# A helical minibinder against the ribonuclease VapC

A phenylalanine on one of the target's helices, with valine, leucine and alanine nearby, marked this site on VapC, a bacterial ribonuclease. Charged side chains bordered the nonpolar patch. The binder was a 63-residue protein with two helices. Structures and changes in binding alike came from computational predictions, and none was measured.

Target sequence: MFIETSVVIAVLAGEEDAADWSRRIGQASIRITSPLVVLEAAMRLSSKLVVEPLFAEKAIEEFLREAEIEVVPIEIGDAKLAIQAFSNYGKGRGHPAQLNLADCLSYASAKSRGMPLLYKGKDFSHTDLA

Starting binder: MDDNKILRIIIAVLIMFIPEMIYELMSGKENSEDKEKMQKKIEEKAKQVEKLMEEIEEEEEKR

The predicted pose of the binder on its target:
Amino acid sequence: MFIETSVVIAVLAGEEDAADWSRRIGQASIRITSPLVVLEAAMRLSSKLVVEPLFAEKAIEEFLREAEIEVVPIEIGDAKLAIQAFSNYGKGRGHPAQLNLADCLSYASAKSRGMPLLYKGKDFSHTDLA
Amino acid sequence: MDDNKILRIIIAVLIMFIPEMIYELMSGKENSEDKEKMQKKIEEKAKQVEKLMEEIEEEEEKR
Repeated sequence: MFIETSVVIAVLAGEEDAADWSRRIGQASIRITSPLVVLEAAMRLSSKLVVEPLFAEKAIEEFLREAEIEVVPIEIGDAKLAIQAFSNYGKGRGHPAQLNLADCLSYASAKSRGMPLLYKGKDFSHTDLA
Repeated sequence: MDDNKILRIIIAVLIMFIPEMIYELMSGKENSEDKEKMQKKIEEKAKQVEKLMEEIEEEEEKR
């Protein structure tokens, strides 16, 4: 299971559905994420909670370590899949999915490993990973 | 993984944020409106921690 940025934020910003996401994360047999998710989550949490980005990074990395979520590298094959995702689902491509840069790479990372994607909101609900 | 393990990890990490948010508030670089918004965010975070702790207690009582 690939843990996408929106889920990391939901749990670490303490959103009202944090407990439900917590249970879904814990039920997975394999948990992965990417370095881009770490960056995006650190930027978003730093802004939301008015803390230094490096503090947010430390908190995210502690969560990932304790929850046994592996950070997997972004590889050249992921770029190919991300470009295909942009072509099919990208923002401004006339598709309701409207995937941005980070979404395309998260899609690619999950797709290349044959893993389901754990996400919050509408970003991926119109893709073949829904 | 234990049903409550991830939730306990989340609570611990949320607790890490509260002192840091207080430190940023006390550093005095924000105007009074931003300080008021920051105080409300800290209070909301503390309430979120309490709610999540109550969920663990309810789950453990069912065992």

The binder's first helix laid I6, I9, I10, V13, L14 and F17 across a target surface that included V11, L12, L49, F55 and the phenylalanine, F63. Its second helix hydrogen-bonded to the target's backbone. Each candidate carried mutations in the binder and was compared with the working design, the best one up to that point.

## L14->F

With L14->F, the modelled interface improved. The aromatic ring lay against the target's L12 and G14, as leucine had. Glycine has no side chain, so a broad ring may have covered that surface better. The gain came even though the binder's L7 and I10 lost interactions with the target's S22, and its V13 left the target's A59. F14 was carried forward.

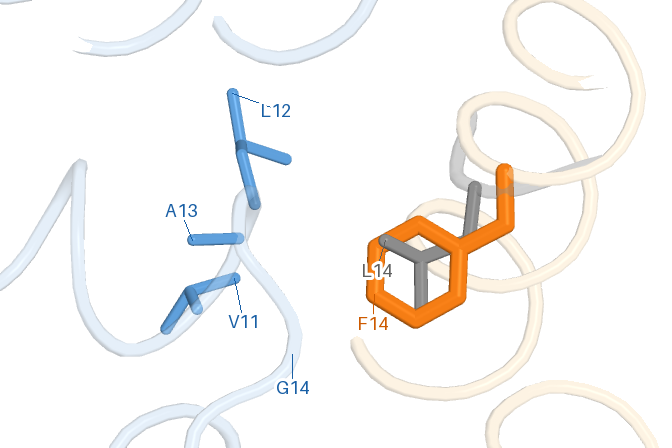
L14->F beside the target's V11, L12, A13 and G14, with the old side chain gray, the new one orange and target residues blue. Only one of the repeated predictions is pictured each time, with dashes for its possible hydrogen bonds; the text counts only contacts that most of the models share.

## I10->V and M21->Q

The candidate combining I10->V and M21->Q came out ahead in the prediction. Isoleucine had been touching the target's V11, while the smaller valine met both V11 and F63. At position 21, methionine's packing against the target's L49 gave way to a glutamine hydrogen bond with that residue's backbone. The binder's second helix also gained contacts with the target's A13, A19 and V50. Neither mutation could be credited alone, and both entered the working design.

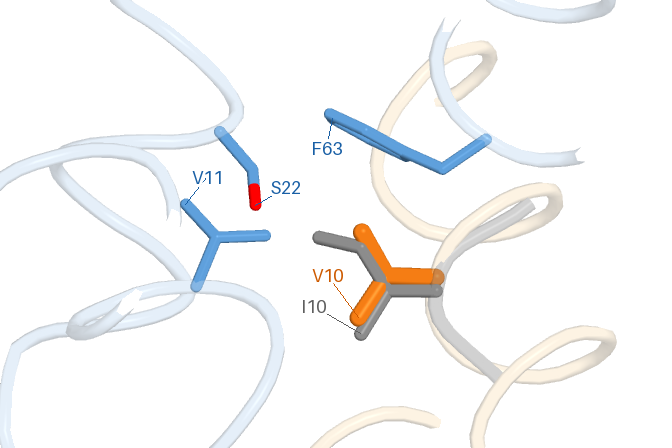
I10->V near the target's V11, S22 and F63.

## E20->W

Predicted affinity fell sharply with E20->W. Glutamate had rested on the target's V51 and F55, and tryptophan kept those neighbors and reached E52. Elsewhere, however, the binder's M16 left the target's E62, and its K45 lost a hydrogen bond to the backbone of the target's L12. The bulky ring may have shifted the binder off its seat. E20 stayed.

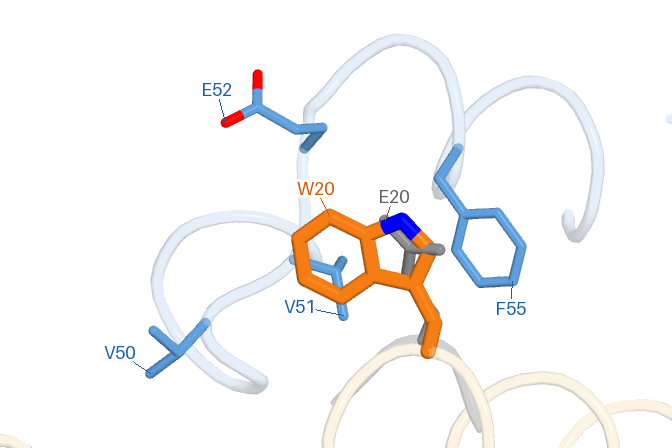
E20->W with the target's V50, V51, E52 and F55.

## V10->N

V10->N made the binder far less likely to bind, by the model. Valine had nestled against the target's V11 and F63, whereas the asparagine candidate could not be placed reliably. An amide in such nonpolar surroundings would probably give up its hydrogen bonds to water without replacing them. Valine was retained.

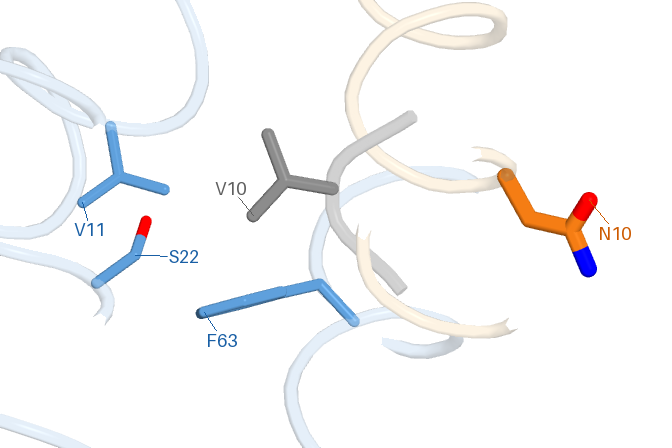
V10->N, laid onto the earlier design's pose, near the target's V11, S22 and F63.

## I6->M

Predicted affinity rose with I6->M. Methionine kept isoleucine's contacts with the target's S22, I25 and A67, but not G26. The binder's M1 gained a backbone hydrogen bond with G26 and its D3 met the target's R23, while its K5 lost a salt bridge to the target's E68 and its L7 and I9 shed some packing. A flexible, unbranched side chain may have let this end of the helix settle differently. M6 joined the working design.

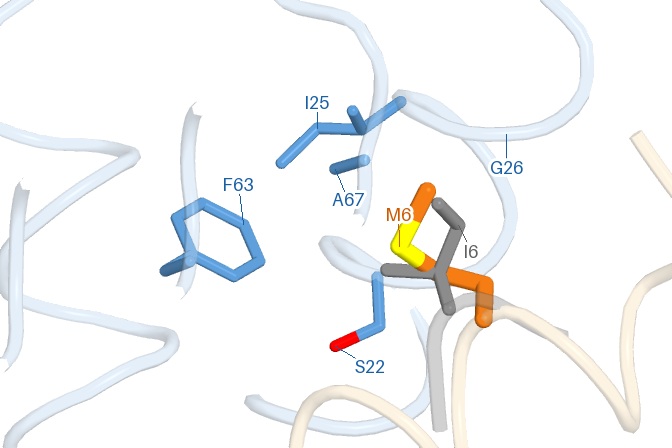
I6->M among the target's S22, I25, G26, F63 and A67.

## L7->Y and E54->K

Together, L7->Y and E54->K came out far behind in the prediction. Leucine had packed against the target's A19, E54 had had no lasting partner, and the candidate gave no dependable binding arrangement. Crowding by tyrosine was plausible, but this pair could not separate it from the charge reversal. Both were discarded.

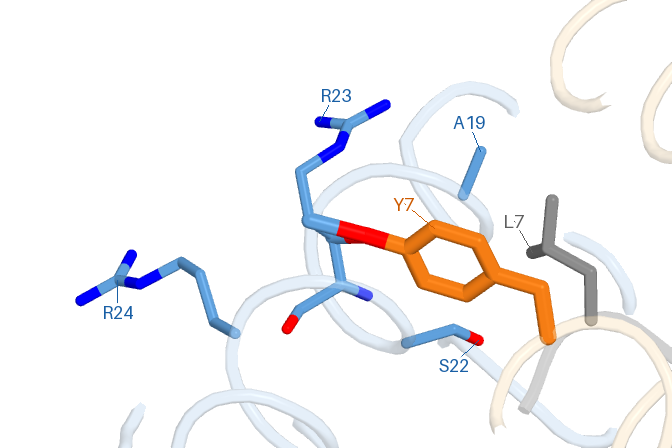
L7->Y near the target's A19, S22, R23 and R24.

## L25->I and E55->K

The modelled interface deteriorated with L25->I and E55->K. Position 25 had no regular contact with the target in either form. The binder's E55 had formed a salt bridge with the target's R23, whereas lysine touched A19 and brought a positive charge near that arginine. Repulsion was a likely cause, though isoleucine might also have affected the helix. Neither mutation was kept.

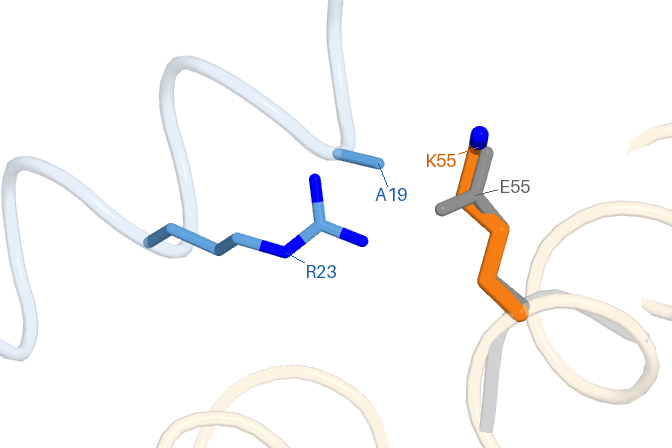
E55->K beside the target's A19 and R23.

## L7->Y and I9->K

A candidate with L7->Y and I9->K was much less likely to bind, by the model. Leucine had covered the target's A19 and isoleucine had lain against its F63 and E66, but the new position of the binder was uncertain. Lysine might have paired with E66, yet it was a poorer chemical match for F63. Its effect could not be separated from tyrosine's, and the working design stood.

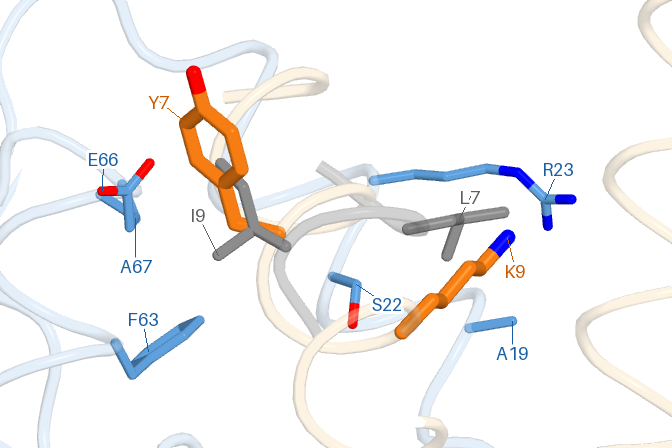
L7->Y and I9->K, laid onto the earlier design's pose, with the target's A19, S22, R23, F63, E66 and A67.

## M38->Q

M38->Q left predicted affinity about level. Glutamine leaned on the target's V50 as methionine had, suggesting that this contact did not require a wholly nonpolar side chain. M38 remained.

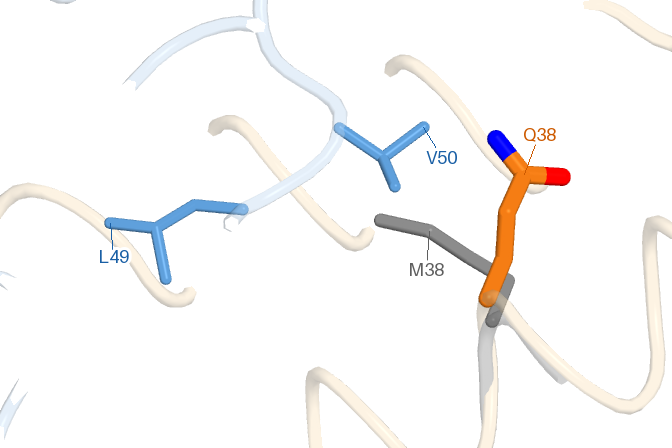
M38->Q near the target's L49 and V50.

## L7->Y

On its own, L7->Y caused a steep fall in predicted affinity. Leucine's fit against the target's A19 gave way to no reliable pose, perhaps because the long, rigid ring lacked room between the helices. Tyrosine was therefore enough to account for the results of both earlier pairs, leaving the effects of E54->K and I9->K unknown. L7 was kept.

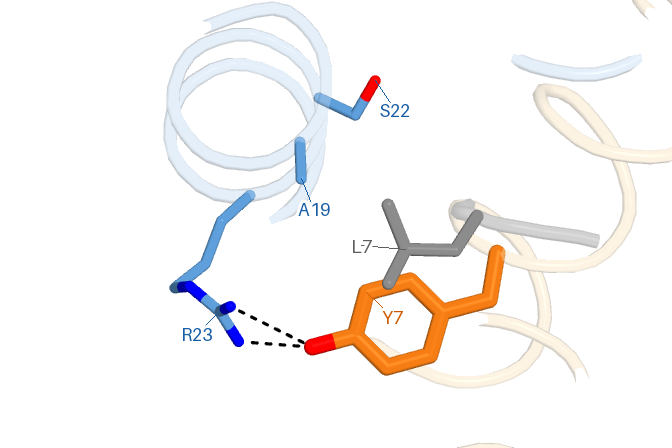
L7->Y beside the target's A19, S22 and R23.

## E43->K

The prediction hardly moved with E43->K. Neither side chain made steady contact with the target, which probably explained why the charge reversal was tolerated. The mutation was not adopted.

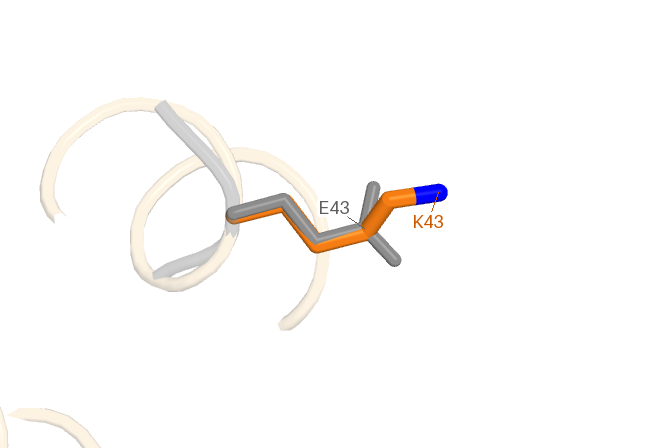
E43->K, with no target residue close enough to be drawn.

## K45->L

K45->L came out behind in the prediction. Lysine had hydrogen-bonded to the backbone of the target's L12 while packing against L49. Leucine, which has no side-chain donor, only grazed the target's A13 and G14. The binder's V10, V13 and Q48 also lost interactions, suggesting that lysine had helped position both helices. K45 stayed.

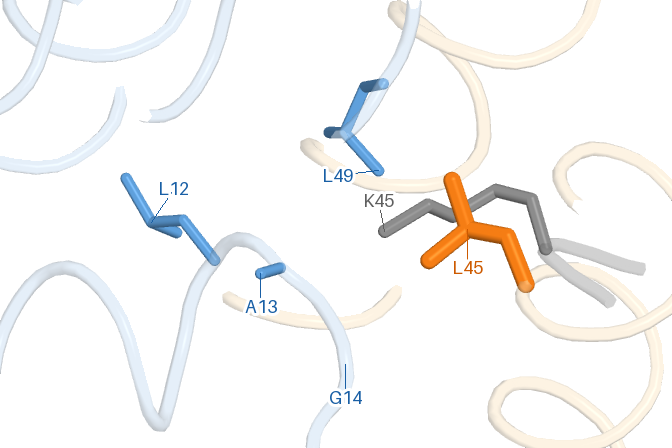
K45->L with the target's L12, A13, G14 and L49.

## E44->Q

With E44->Q, the modelled interface was essentially unchanged. Neither glutamate nor its neutral counterpart engaged the target consistently, so there was little to gain or lose. The working design kept E44.

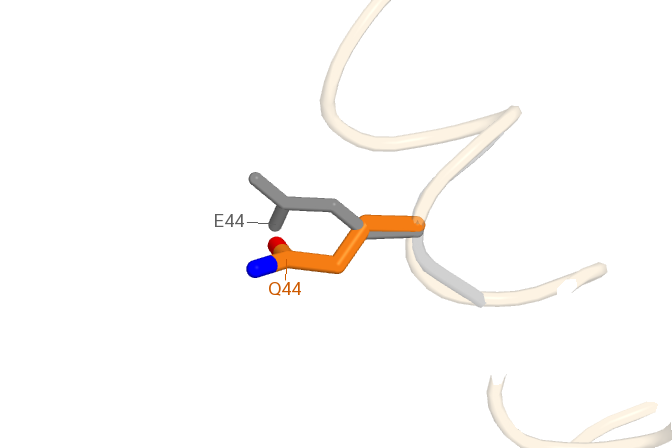
E44->Q, with no target residue near enough to appear.

## M1->Y

The modelled interface deteriorated greatly with M1->Y. Tyrosine preserved methionine's backbone hydrogen bond to the target's G26 and its packing on G26 and A67. It also reached the target's R31 and hydrogen-bonded to E68. These contacts did not explain the decline, and methionine was retained.

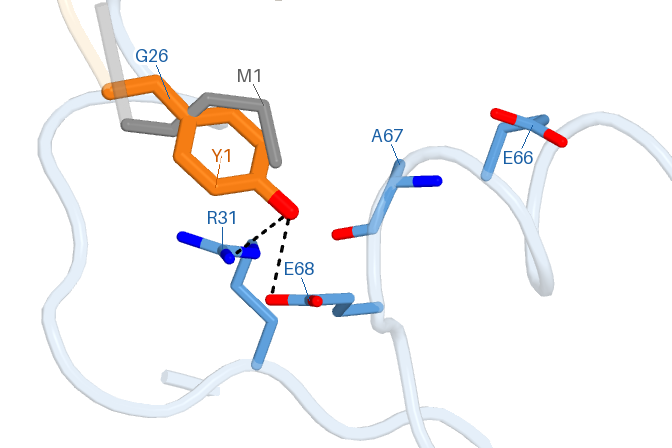
M1->Y near the target's G26, R31, E66, A67 and E68.

## E24->L

E24->L came out roughly even in the prediction. It removed a negative charge near the target's E52 and placed leucine against V51, while the binder's K41 gained contact with the target's V50. The lack of benefit suggested that the repulsion had cost little, perhaps because water screened it. E24 remained.

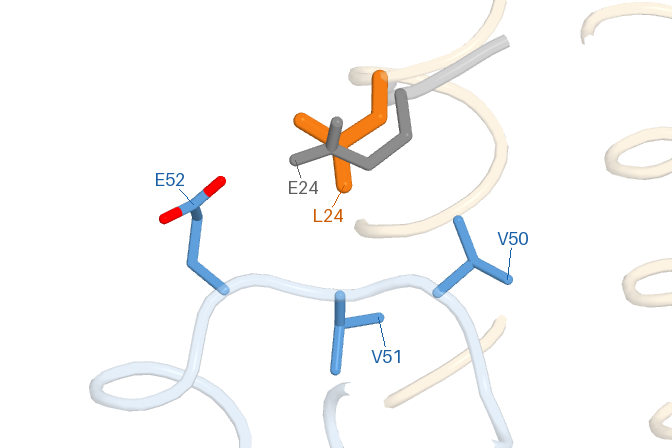
E24->L beside the target's V50, V51 and E52.

## F14->Q and E55->K

Predicted affinity fell when F14->Q was paired with E55->K. Phenylalanine had covered the target's V11, L12 and G14, while glutamine packed only on L12 and hydrogen-bonded to the V11 backbone. Lysine again traded the salt bridge with the target's R23 for contact with A19. The binder's M6 and V13 gained some packing, but its K51 lost a hydrogen bond to the backbone of the target's E16. Either mutation could have been responsible, and both were dropped.

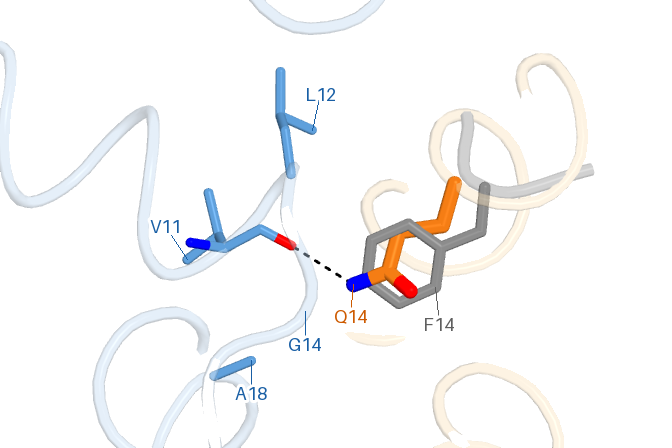
F14->Q with the target's V11, L12, G14 and A18.

## The final design

The best design overall carried I6->M, I10->V, L14->F and M21->Q. It came out far ahead of the starting binder in the prediction, with a confidently modelled interface.

Final binder: MDDNKMLRIVIAVFIMFIPEQIYELMSGKENSEDKEKMQKKIEEKAKQVEKLMEEIEEEEEKR

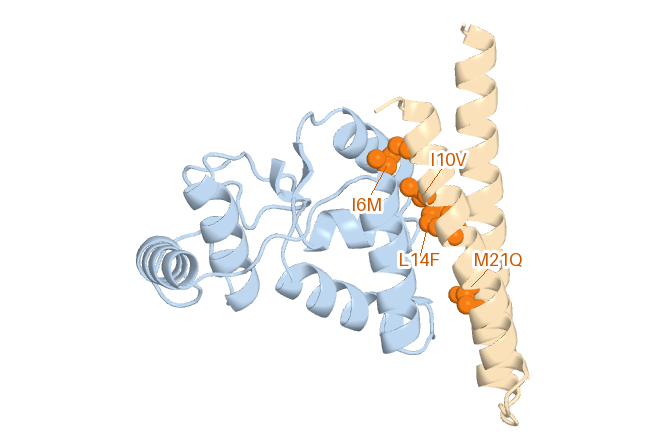
The final complex, with the target pale blue, the binder pale orange and side chains that differ from the start as orange spheres.

## What this target asked of a binder

The predictions favored a nonpolar face on the binder's first helix, sized to each patch: flexible methionine at position 6 by the target's I25 and A67, leucine at 7 against A19, compact valine at 10 by V11 and F63, and phenylalanine at 14 over L12 and G14. The binder's I9, V13, M16 and F17 completed that face, though none was tested alone.

Around it, the favored design used polar side chains to reach the target's backbone, notably K45 to the target's L12 and Q21 to its L49, and set E55 opposite its R23. The evidence for Q21 and E55 came only from paired mutations. The substitutions tried at binder positions 24, 38, 43 and 44 made little difference.

The model disfavored the large aromatics tried at binder positions 1, 7 and 20, a polar amide at 10, and a nonpolar replacement for K45. Reaching more of the target did not by itself raise predicted affinity.